# Mutations in a minibinder against a SipL SPOCS domain-containing protein

The target was a SipL SPOCS domain-containing protein from Bacillales.

Target sequence: MKNNTGHGCGCNDHKACPPMPAGHEVKSKSTGCDIDTFLIGGTEETVVLADVTVETLVEADIHLPTFATDIKNIRKNVHLTQCKATPDFSDPFRVKLFVEGFVHKNIQFVDGGSCVRDFSVNVPFRCFDFVDLINPVAFPFGDPFSSKDSGNLEIREISKDGMSADRCNFGSITFEINNEPIKCKLLASQVDQWDILSDFDNWGRFNKITEKMNVVLFLKLSQKQQVAEPSPNGSTGAEAMAAKFKKITRRR

Starting binder: PPPEERVLRNRTFNPVPPEEGRPFGGDPIDEAHIEQDAADQERLLAYFRARGYNTQQGPSPIEEV

Structure prediction before any mutation:
């Protein structure tokens, strides 16, 4: 049994992390609160950072549960298990996109006994790359100094020689910066595939399919941002009319 | 005698319906979100049609190559 002191949960199983331990209760004294109001920007709106097409080539061998004489039908659905964009500290017009998922493939085949059977497999795919954005990522609550959208910054006194914390001063300042996350949304997928049937026996049967797929994902990257106050007349007249017209035509 | 190999080709196009357009994370769906997503889907379909793709949902017939 591992003692998990100073060691985090396994990174590749983030759903299995243990619950946070309950804190011990203490008594405190509070003064009244002082509340100020202000605006960082005029409005909070979802800004499209980029529409992105991701194309990835995937190959897999599929082994049918029985020998088959023919393929009758193939159905495919794309499922994403990860779609995450990580901003770059030095370039707000660039993110690293991490896409993972699988194609759920249902193969309807004629088995050697002349029965129609089906078989489902999940063919995994992964694609990680940089994406150049059309609109930049925003950090209205502070620059995180990292490629992450949120961070924790602690400033502490250190000794004059820089080797240790200053033992005479225990003050520190901690900033937690919680910027809006980048959202990734799948708008459509296309799978173009070639299934290679080979290794036929003397009766023309097979049980191996070499699957080659071109998986295309159409994604929208967006972020809630604080945008400037519109002018006294708002956006341009054409833009205002387009938004109004779109709202009216979408009443269904 | 059986052939050395057969090659079957098939293509599937699956648009995501606007009311289901949140595969990862996110806020509850609202009408403004749905309206924007529907407009984006219309543009996406036009983009594919302009490039000669068949935008009919689901798989194409299987073709032997």
């Amino acid at each position: 049994m591992k003692n998990n002191t100073g060691h985090g949960c396994g990174c590749n199983d983030h759903k299995a992390c243990p619950p946070m331990p309950a804190g011990h209760e203490v008594k405190s004294k509070s003064t009244g609160c002082d509340i100020d109001t202000f605006l960082i920007g005029g409005t909070e709106e979802t800004v499209v950072l980029a529409d992105v097409t991701v194309e990835t080539l995937v190959e897999a061998d599929i082994h049918l549960p029985t020998f088959a004489t023919d393929i009758k039908n193939i159905r495919k659905n794309v499922h994403l298990t990860q779609c995450k964009a990580t901003p770059d500290f030095s370039d707000p017009f660039r993110v690293k996109l991490f896409v993972e998922g699988f194609v759920h493939k249902n193969i309807q085949f004629v088995d050697g006994g002349s029965c129609v059977r089906d078989f489902s497999v999940n063919v995994p795919f992964r694609c990680f790359d940089f994406v150049d954005l059309i609109n930049p990522v925003a950090f209205p609550f502070g620059d995180p100094f990292s490629s992450k959208d949120s961070g924790n910054l602690e400033i502490r006194e250190i000794s004059k020689d820089g080797m240790s914390a200053d033992r005479c001063n225990f003050g520190s300042i901690t900033f937690e910066i919680n910027n809006e996350p980048i959202k990734c949304k799948l708008l459509a997928s296309q799978v173009d595939q070639w299934d290679i049937l080979s290794d036929f026996d003397n009766w023309g049967r097979f049980n191996k399919i070499t699957e080659k797929m071109n998986v295309v994902l159409f994604l929208k990257l967006s972020q809630k941002q604080q945008v400037a106050e519109p002018s006294p007349n708002g956006s341009t007249g054409a833009e205002a009319m387009a938004a109004k017209f779109k709202k009216i035509t979408r009443r269904r | 005698p059986p052939p050395e190999e057969r090659v079957l080709r098939n293509r599937t196009f699956n648009p995501v319906p606007p009311e289901e357009g949140r595969p990862f994370g996110g806020d509850p769906i609202d009408e403004a979100h749905i309206e924007q997503d529907a407009a984006d889907q219309e543009r996406l379909l036009a983009y594919f049609r302009a490039r000669g793709y068949n935008t009919q949902q689901g798989p194409s017939p299987i073709e032997e190559v």

No experiment stands behind these structures or binding outcomes; all are predictions.

## Q36W and P59Y

The starting binder was the first template. Its helix residue Q36 had no lasting target contact, and loop residue P59 grazed target I74. Our model estimated that Q36W with P59Y diminished binding. The mutant could not be placed reliably on the target, so contacts offered no explanation.

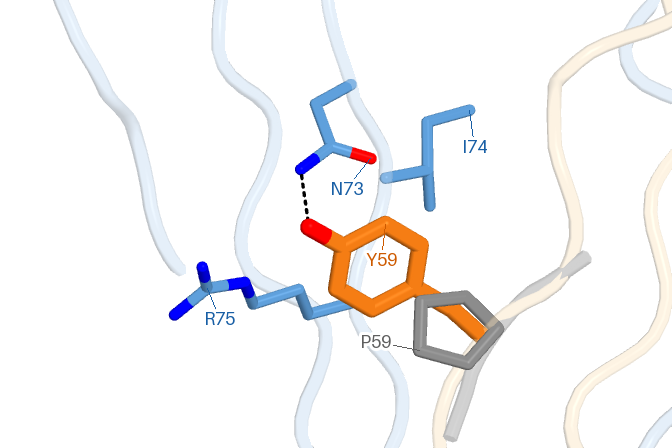
P59Y near target N73, I74 and R75, with the old side chain gray, the new one orange and target residues blue. Only one of the repeated predictions is pictured each time, with dashes for its possible hydrogen bonds; a bond that most other predictions lack is treated as absent in the text.

## F24M

Binder loop residue F24 rested against target L80, T81, Q82 and C83. All told, the F24M mutant was predicted to bind about as well as the template. Methionine kept no steady hold on that patch, while binder N14 gained a hydrogen bond to target N77. The ring may have mattered less than its contacts suggested, but the template kept F24.

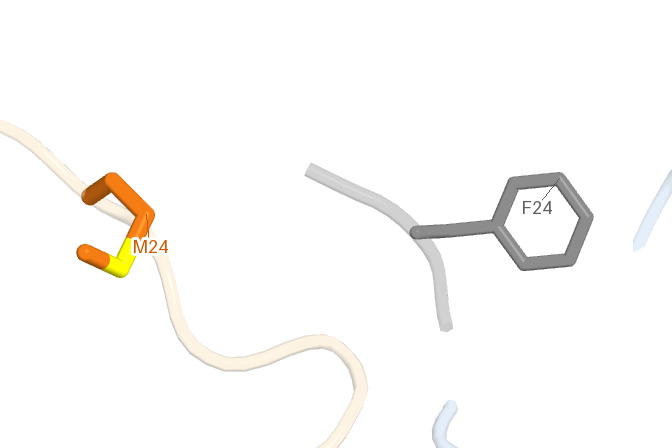
F24M, with the old binder overlaid on the new pose and no target residue near enough to draw.

## R6F

On the binder's strand, R6 formed a salt bridge with target D70, lay against L197 and F200, and paired backbones with L197. With R6F introduced, predicted affinity fell. No trustworthy pose emerged. Phenylalanine might suit the hydrophobic neighbors, but it cannot complement D70's charge, a plausible cost.

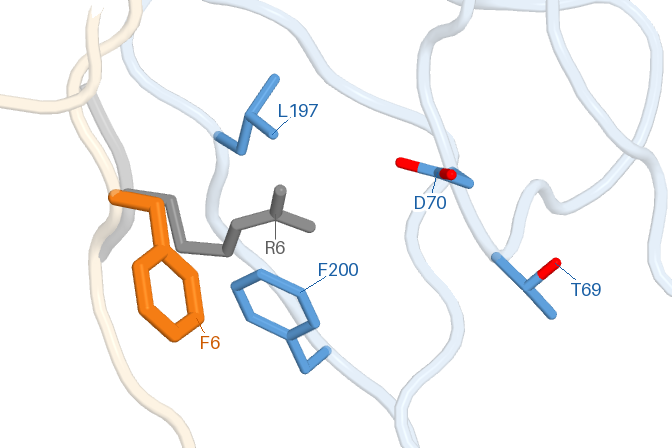
R6F near target T69, D70, L197 and F200.

## T12E

Binder strand residue T12 touched and hydrogen-bonded to target K76 and paired backbones with V191. For T12E, the computed verdict was better binding than the template. Glutamate kept the backbone pairing, formed salt bridges with target R75 and K76, and hydrogen-bonded to K76's backbone. Its reach and negative charge probably suited these adjacent basic residues. This mutant became the template.

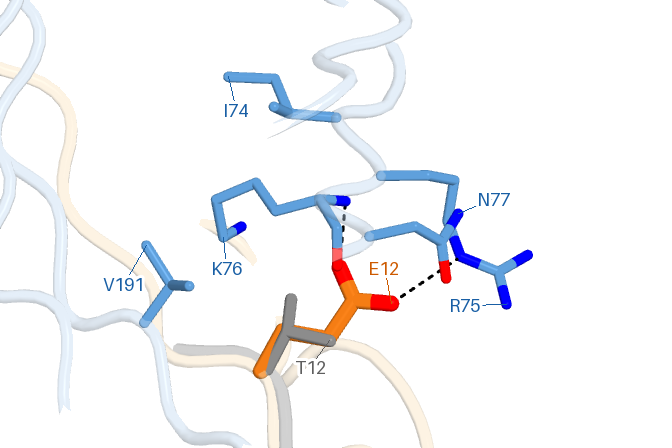
T12E among target I74, R75, K76, N77 and V191.

## G21A and F48L

Binder loop residue G21 brushed target K185, and helix residue F48 leaned on target F218. Our model estimated that G21A with F48L boosted binding. A21 now packed against K185, and L48 retained the F218 contact. The added methyl group or leucine's fit could have helped, but neither mutation was tested alone. Both entered the template.

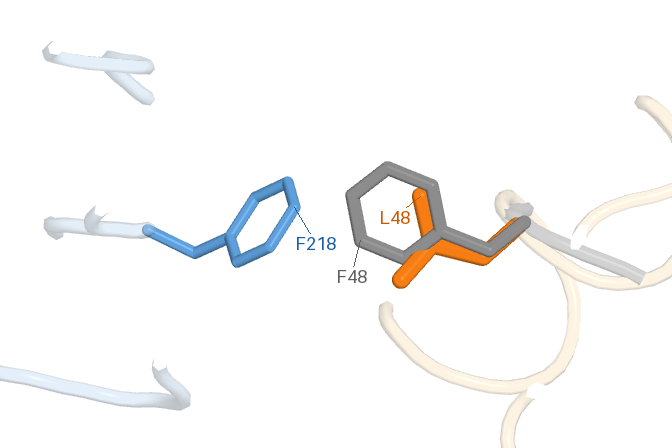
F48L beside target F218.

## V16W and D27Y

In the binder's loop, V16 contacted target L186 and L187 and paired backbones with L187, while D27 formed a salt bridge with target K224 in this template. Overall, the double mutant was predicted to bind more weakly. W16 kept valine's contacts, Y27 found no steady partner, and binder A21 and P23 lost their packing. Either tryptophan's bulk or the missing charge may have unsettled the loop.

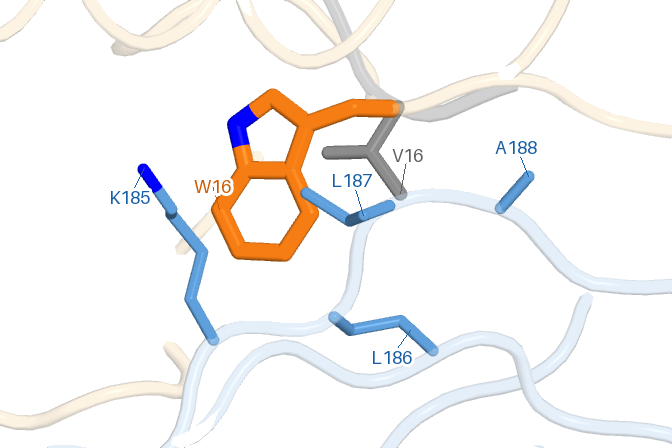
V16W near target K185, L186, L187 and A188.

## P23D

Binder loop residue P23 sat against target K183. With P23D introduced, modelled affinity held steady. Aspartate kept that contact and added a salt bridge to K183, but binder A21 came away from target K185. The effects may have cancelled, and exposed salt bridges often contribute little. P23 stayed.

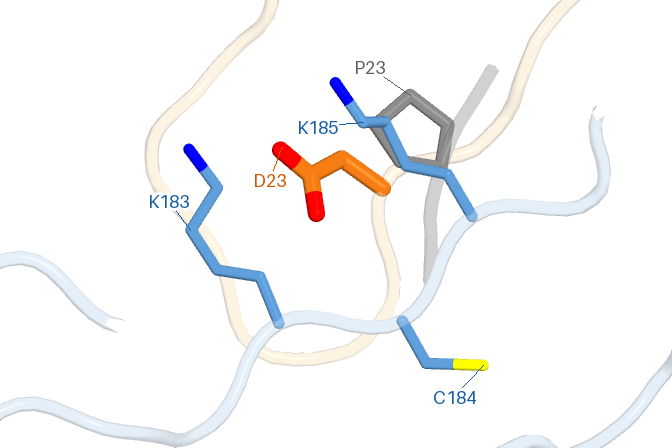
P23D near target K183, C184 and K185.

## E4L and E5Y

Near the binder's N-terminus, E4 skimmed target L197 through F200, and E5 packed against target I196. The prediction for E4L with E5Y was essentially unchanged binding. L4 remained peripheral, and Y5 only grazed I196 and its neighbors. Apparently neither hydrophobic side chain became buried enough to help, and neither was kept.

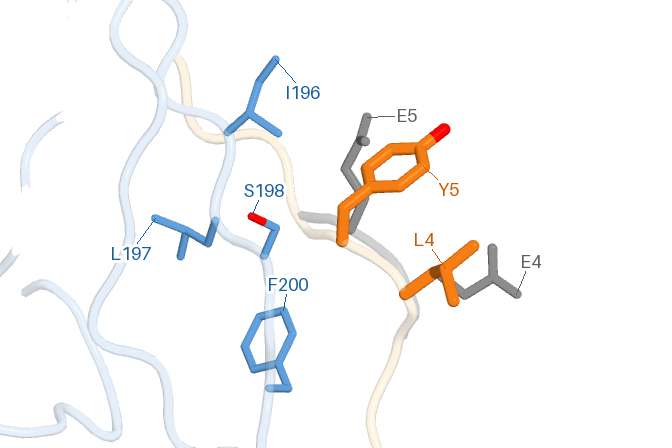
E4L and E5Y near target I196, L197, S198 and F200.

## E4K

This mutation reversed the charge of binder E4, at the fringe of target L197 through F200. Our model estimated that E4K left binding about the same. Lysine made only glancing contact with target S198, D199 and F200. As with leucine, the position seemed too peripheral to matter much, and E4 remained.

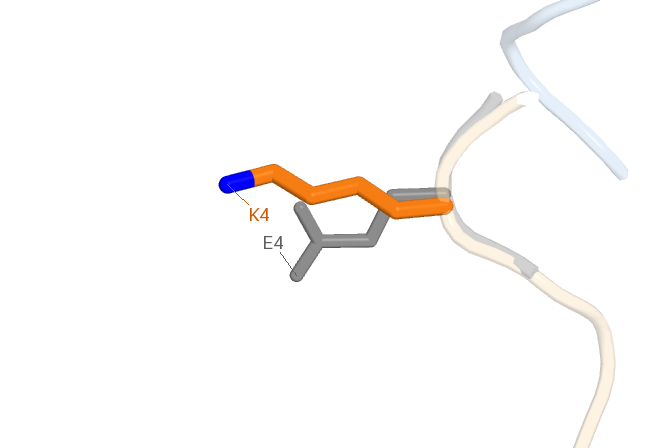
E4K, with no target residue close enough to show.

## D30W and P59W

In the binder's loops, D30 had no regular target partner, and P59 now rested on target R75. All told, the double tryptophan mutant was predicted to bind far more weakly. W59 still touched R75, while W30 lay against target K224, which lost its salt bridge to binder D27. That exchange may have hurt, but the contacts did not clearly explain so large a drop.

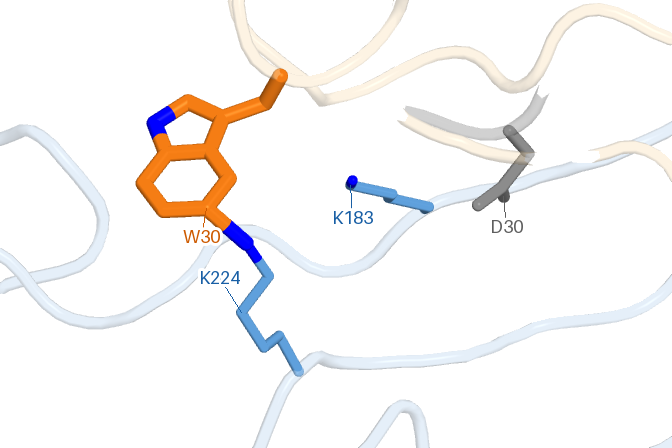
D30W near target K183 and K224, with the old binder overlaid on the new pose.

## E12Q and V16A

Binder E12 formed salt bridges with target R75 and K76, and binder V16 lay against target L186 and L187. With E12Q and V16A introduced, computed affinity fell. Q12 gained a hydrogen bond to target N77 but lost the salt bridges, while A16 kept valine's partners. The missing charge was a likely cause, although alanine's smaller surface could have contributed.

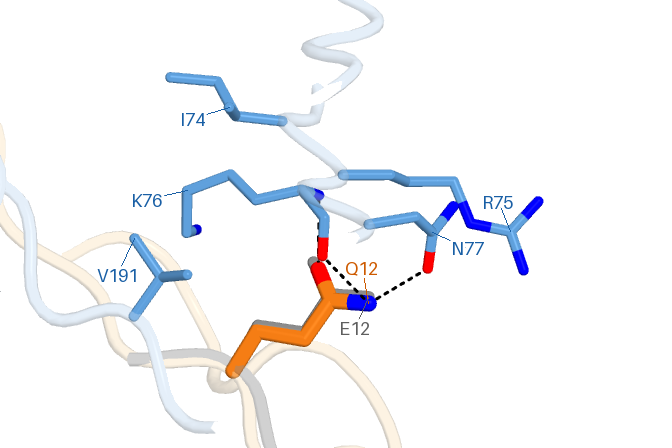
E12Q among target I74, R75, K76, N77 and V191.

## G26K

Binder loop residue G26 lightly touched target K183. For G26K, the predicted verdict was weaker binding than the template. Lysine made no lasting contact, and binder D27 lost its salt bridge to target K224. The loop may have needed a backbone shape that glycine adopts more easily.

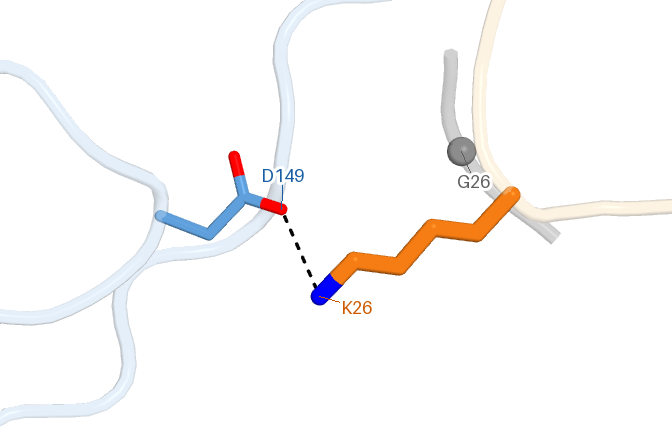
G26K near target D149, with the old binder overlaid on the new pose.

## P23E

Binder P23, resting on target K183, was next replaced with glutamate. Our model estimated that P23E did not appreciably change binding. E23 touched K183 without a salt bridge, and binder A21 again lost contact with target K185. Neither acid seemed to offer a net advantage over proline, which stayed.

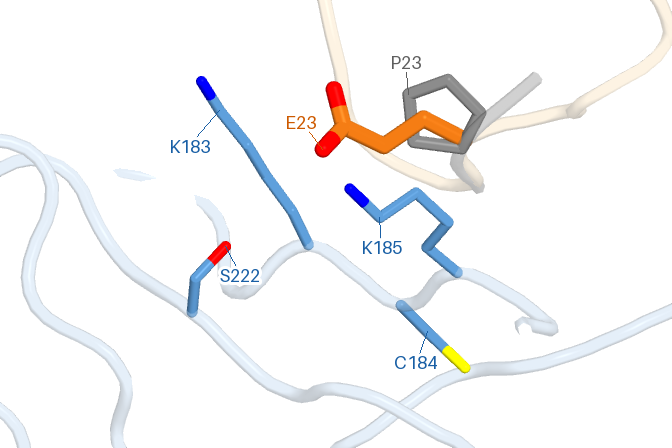
P23E near target K183, C184, K185 and S222.

## N10S and E12T

Binder strand residue N10 hydrogen-bonded to target K76 and Q193 and packed against Q193, while binder E12 paired with target R75 and K76. The double mutant was expected, on balance, to bind more weakly. S10 kept the hydrogen bonds but not the packing, and T12 gave up the salt bridges. Undoing the favorable T12E probably contributed, though serine's share could not be separated.

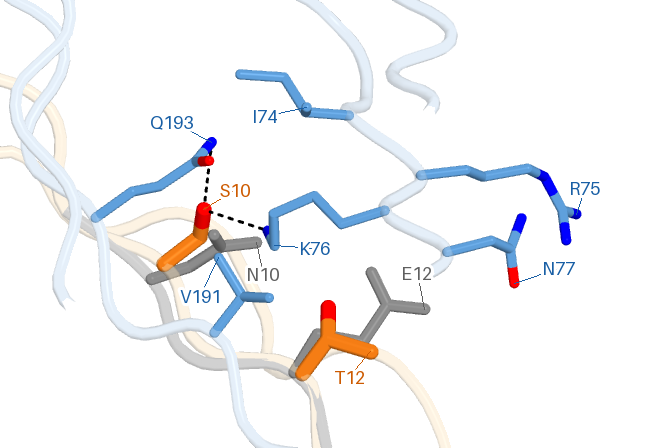
N10S and E12T near target R75, K76, V191 and Q193.

## L8R and N14A

On the binder's strand, L8 nestled against target I71 and L197, and N14 hydrogen-bonded to the backbone of target K76. With L8R and N14A introduced, predicted affinity dropped. Strand pairing survived, but A14 lost the K76 bond. R8 traded packing on I71 for a hydrogen bond to its backbone and took over target D70 from binder R6. The new salt bridge thus only replaced an old one, and either mutation could have caused the decline.

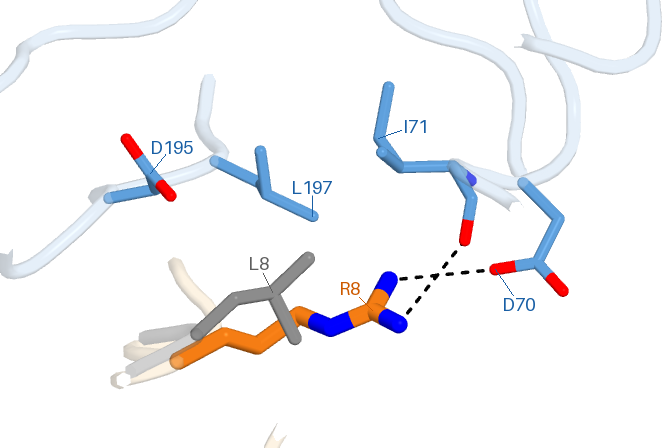
L8R near target D70, I71, D195 and L197.

## G26Y

Binder G26, at the edge of target K183, was changed to tyrosine. The computed verdict for G26Y was weakened binding relative to the template. Like lysine, tyrosine found no steady partner, and binder D27 lost target K224. The shared outcome of such different side chains suggested a need for glycine's small size or flexibility.

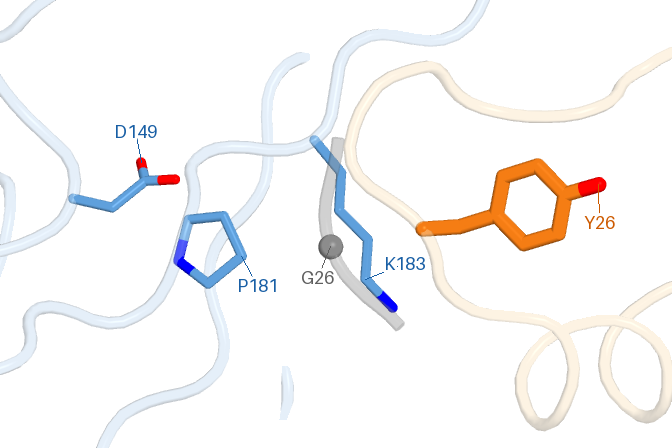
G26Y near target D149, P181 and K183.

## D37T

Binder helix residue D37 lay against target K185 and formed a salt bridge with it. Our model estimated that D37T boosted binding. Threonine touched and hydrogen-bonded to K185, while binder D40 took up the salt bridge and packed against target L187. Binder Q41 also gained a hydrogen bond to L187's backbone. The D40 bridge had appeared in unimproved mutants too, so better seating of the helix on L187 seemed the likelier explanation. The mutation was kept.

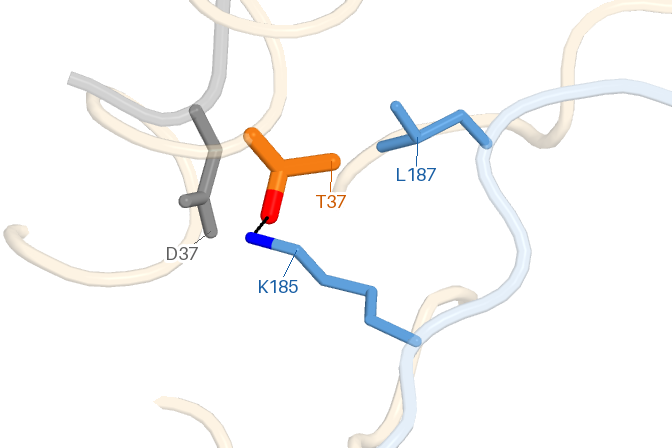
D37T beside target K185 and L187.

## The final design and what the target favored

The best design carried T12E, G21A, D37T and F48L, and was predicted to bind far better than the start, with a confidently modelled interface.

Final binder: PPPEERVLRNREFNPVPPEEARPFGGDPIDEAHIEQTAADQERLLAYLRARGYNTQQGPSPIEEV

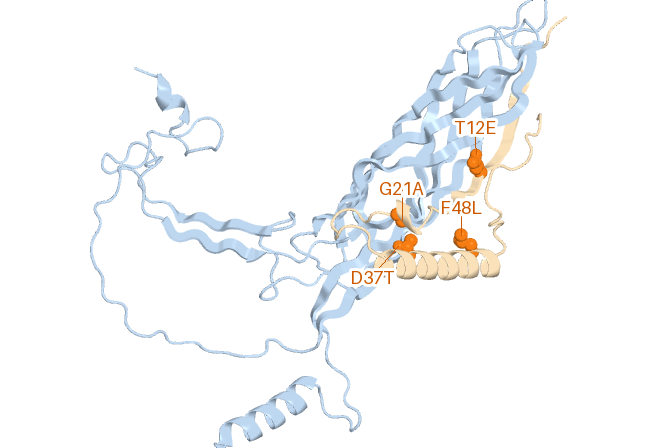
The final complex, with the target pale blue, the binder pale orange and side chains that differ from the start as orange spheres.

The predictions favored a binder strand paired along target L187 to L197, with glutamate at binder position 12 facing target R75 and K76. They also favored neutral, polar threonine at 37 beside target K185, with acidic binder D40 supplying the salt bridge. Alanine at 21 and leucine at 48, facing target K185 and F218, were supported only as a pair.

Arginine at binder position 6, beside target D70, and glycine at 26 fared better than their replacements. Modest hydrophobic residues at 8 and 16 and asparagines at 10 and 14 also looked worth keeping, though only double mutants tested them. Positions 4, 5, 23 and 24 tolerated the changes tried without benefit. The predictions argued against removing the charge at 6 or 12 and against the combinations that put bulky aromatics at 16 and 27, 36 and 59, or especially 30 and 59.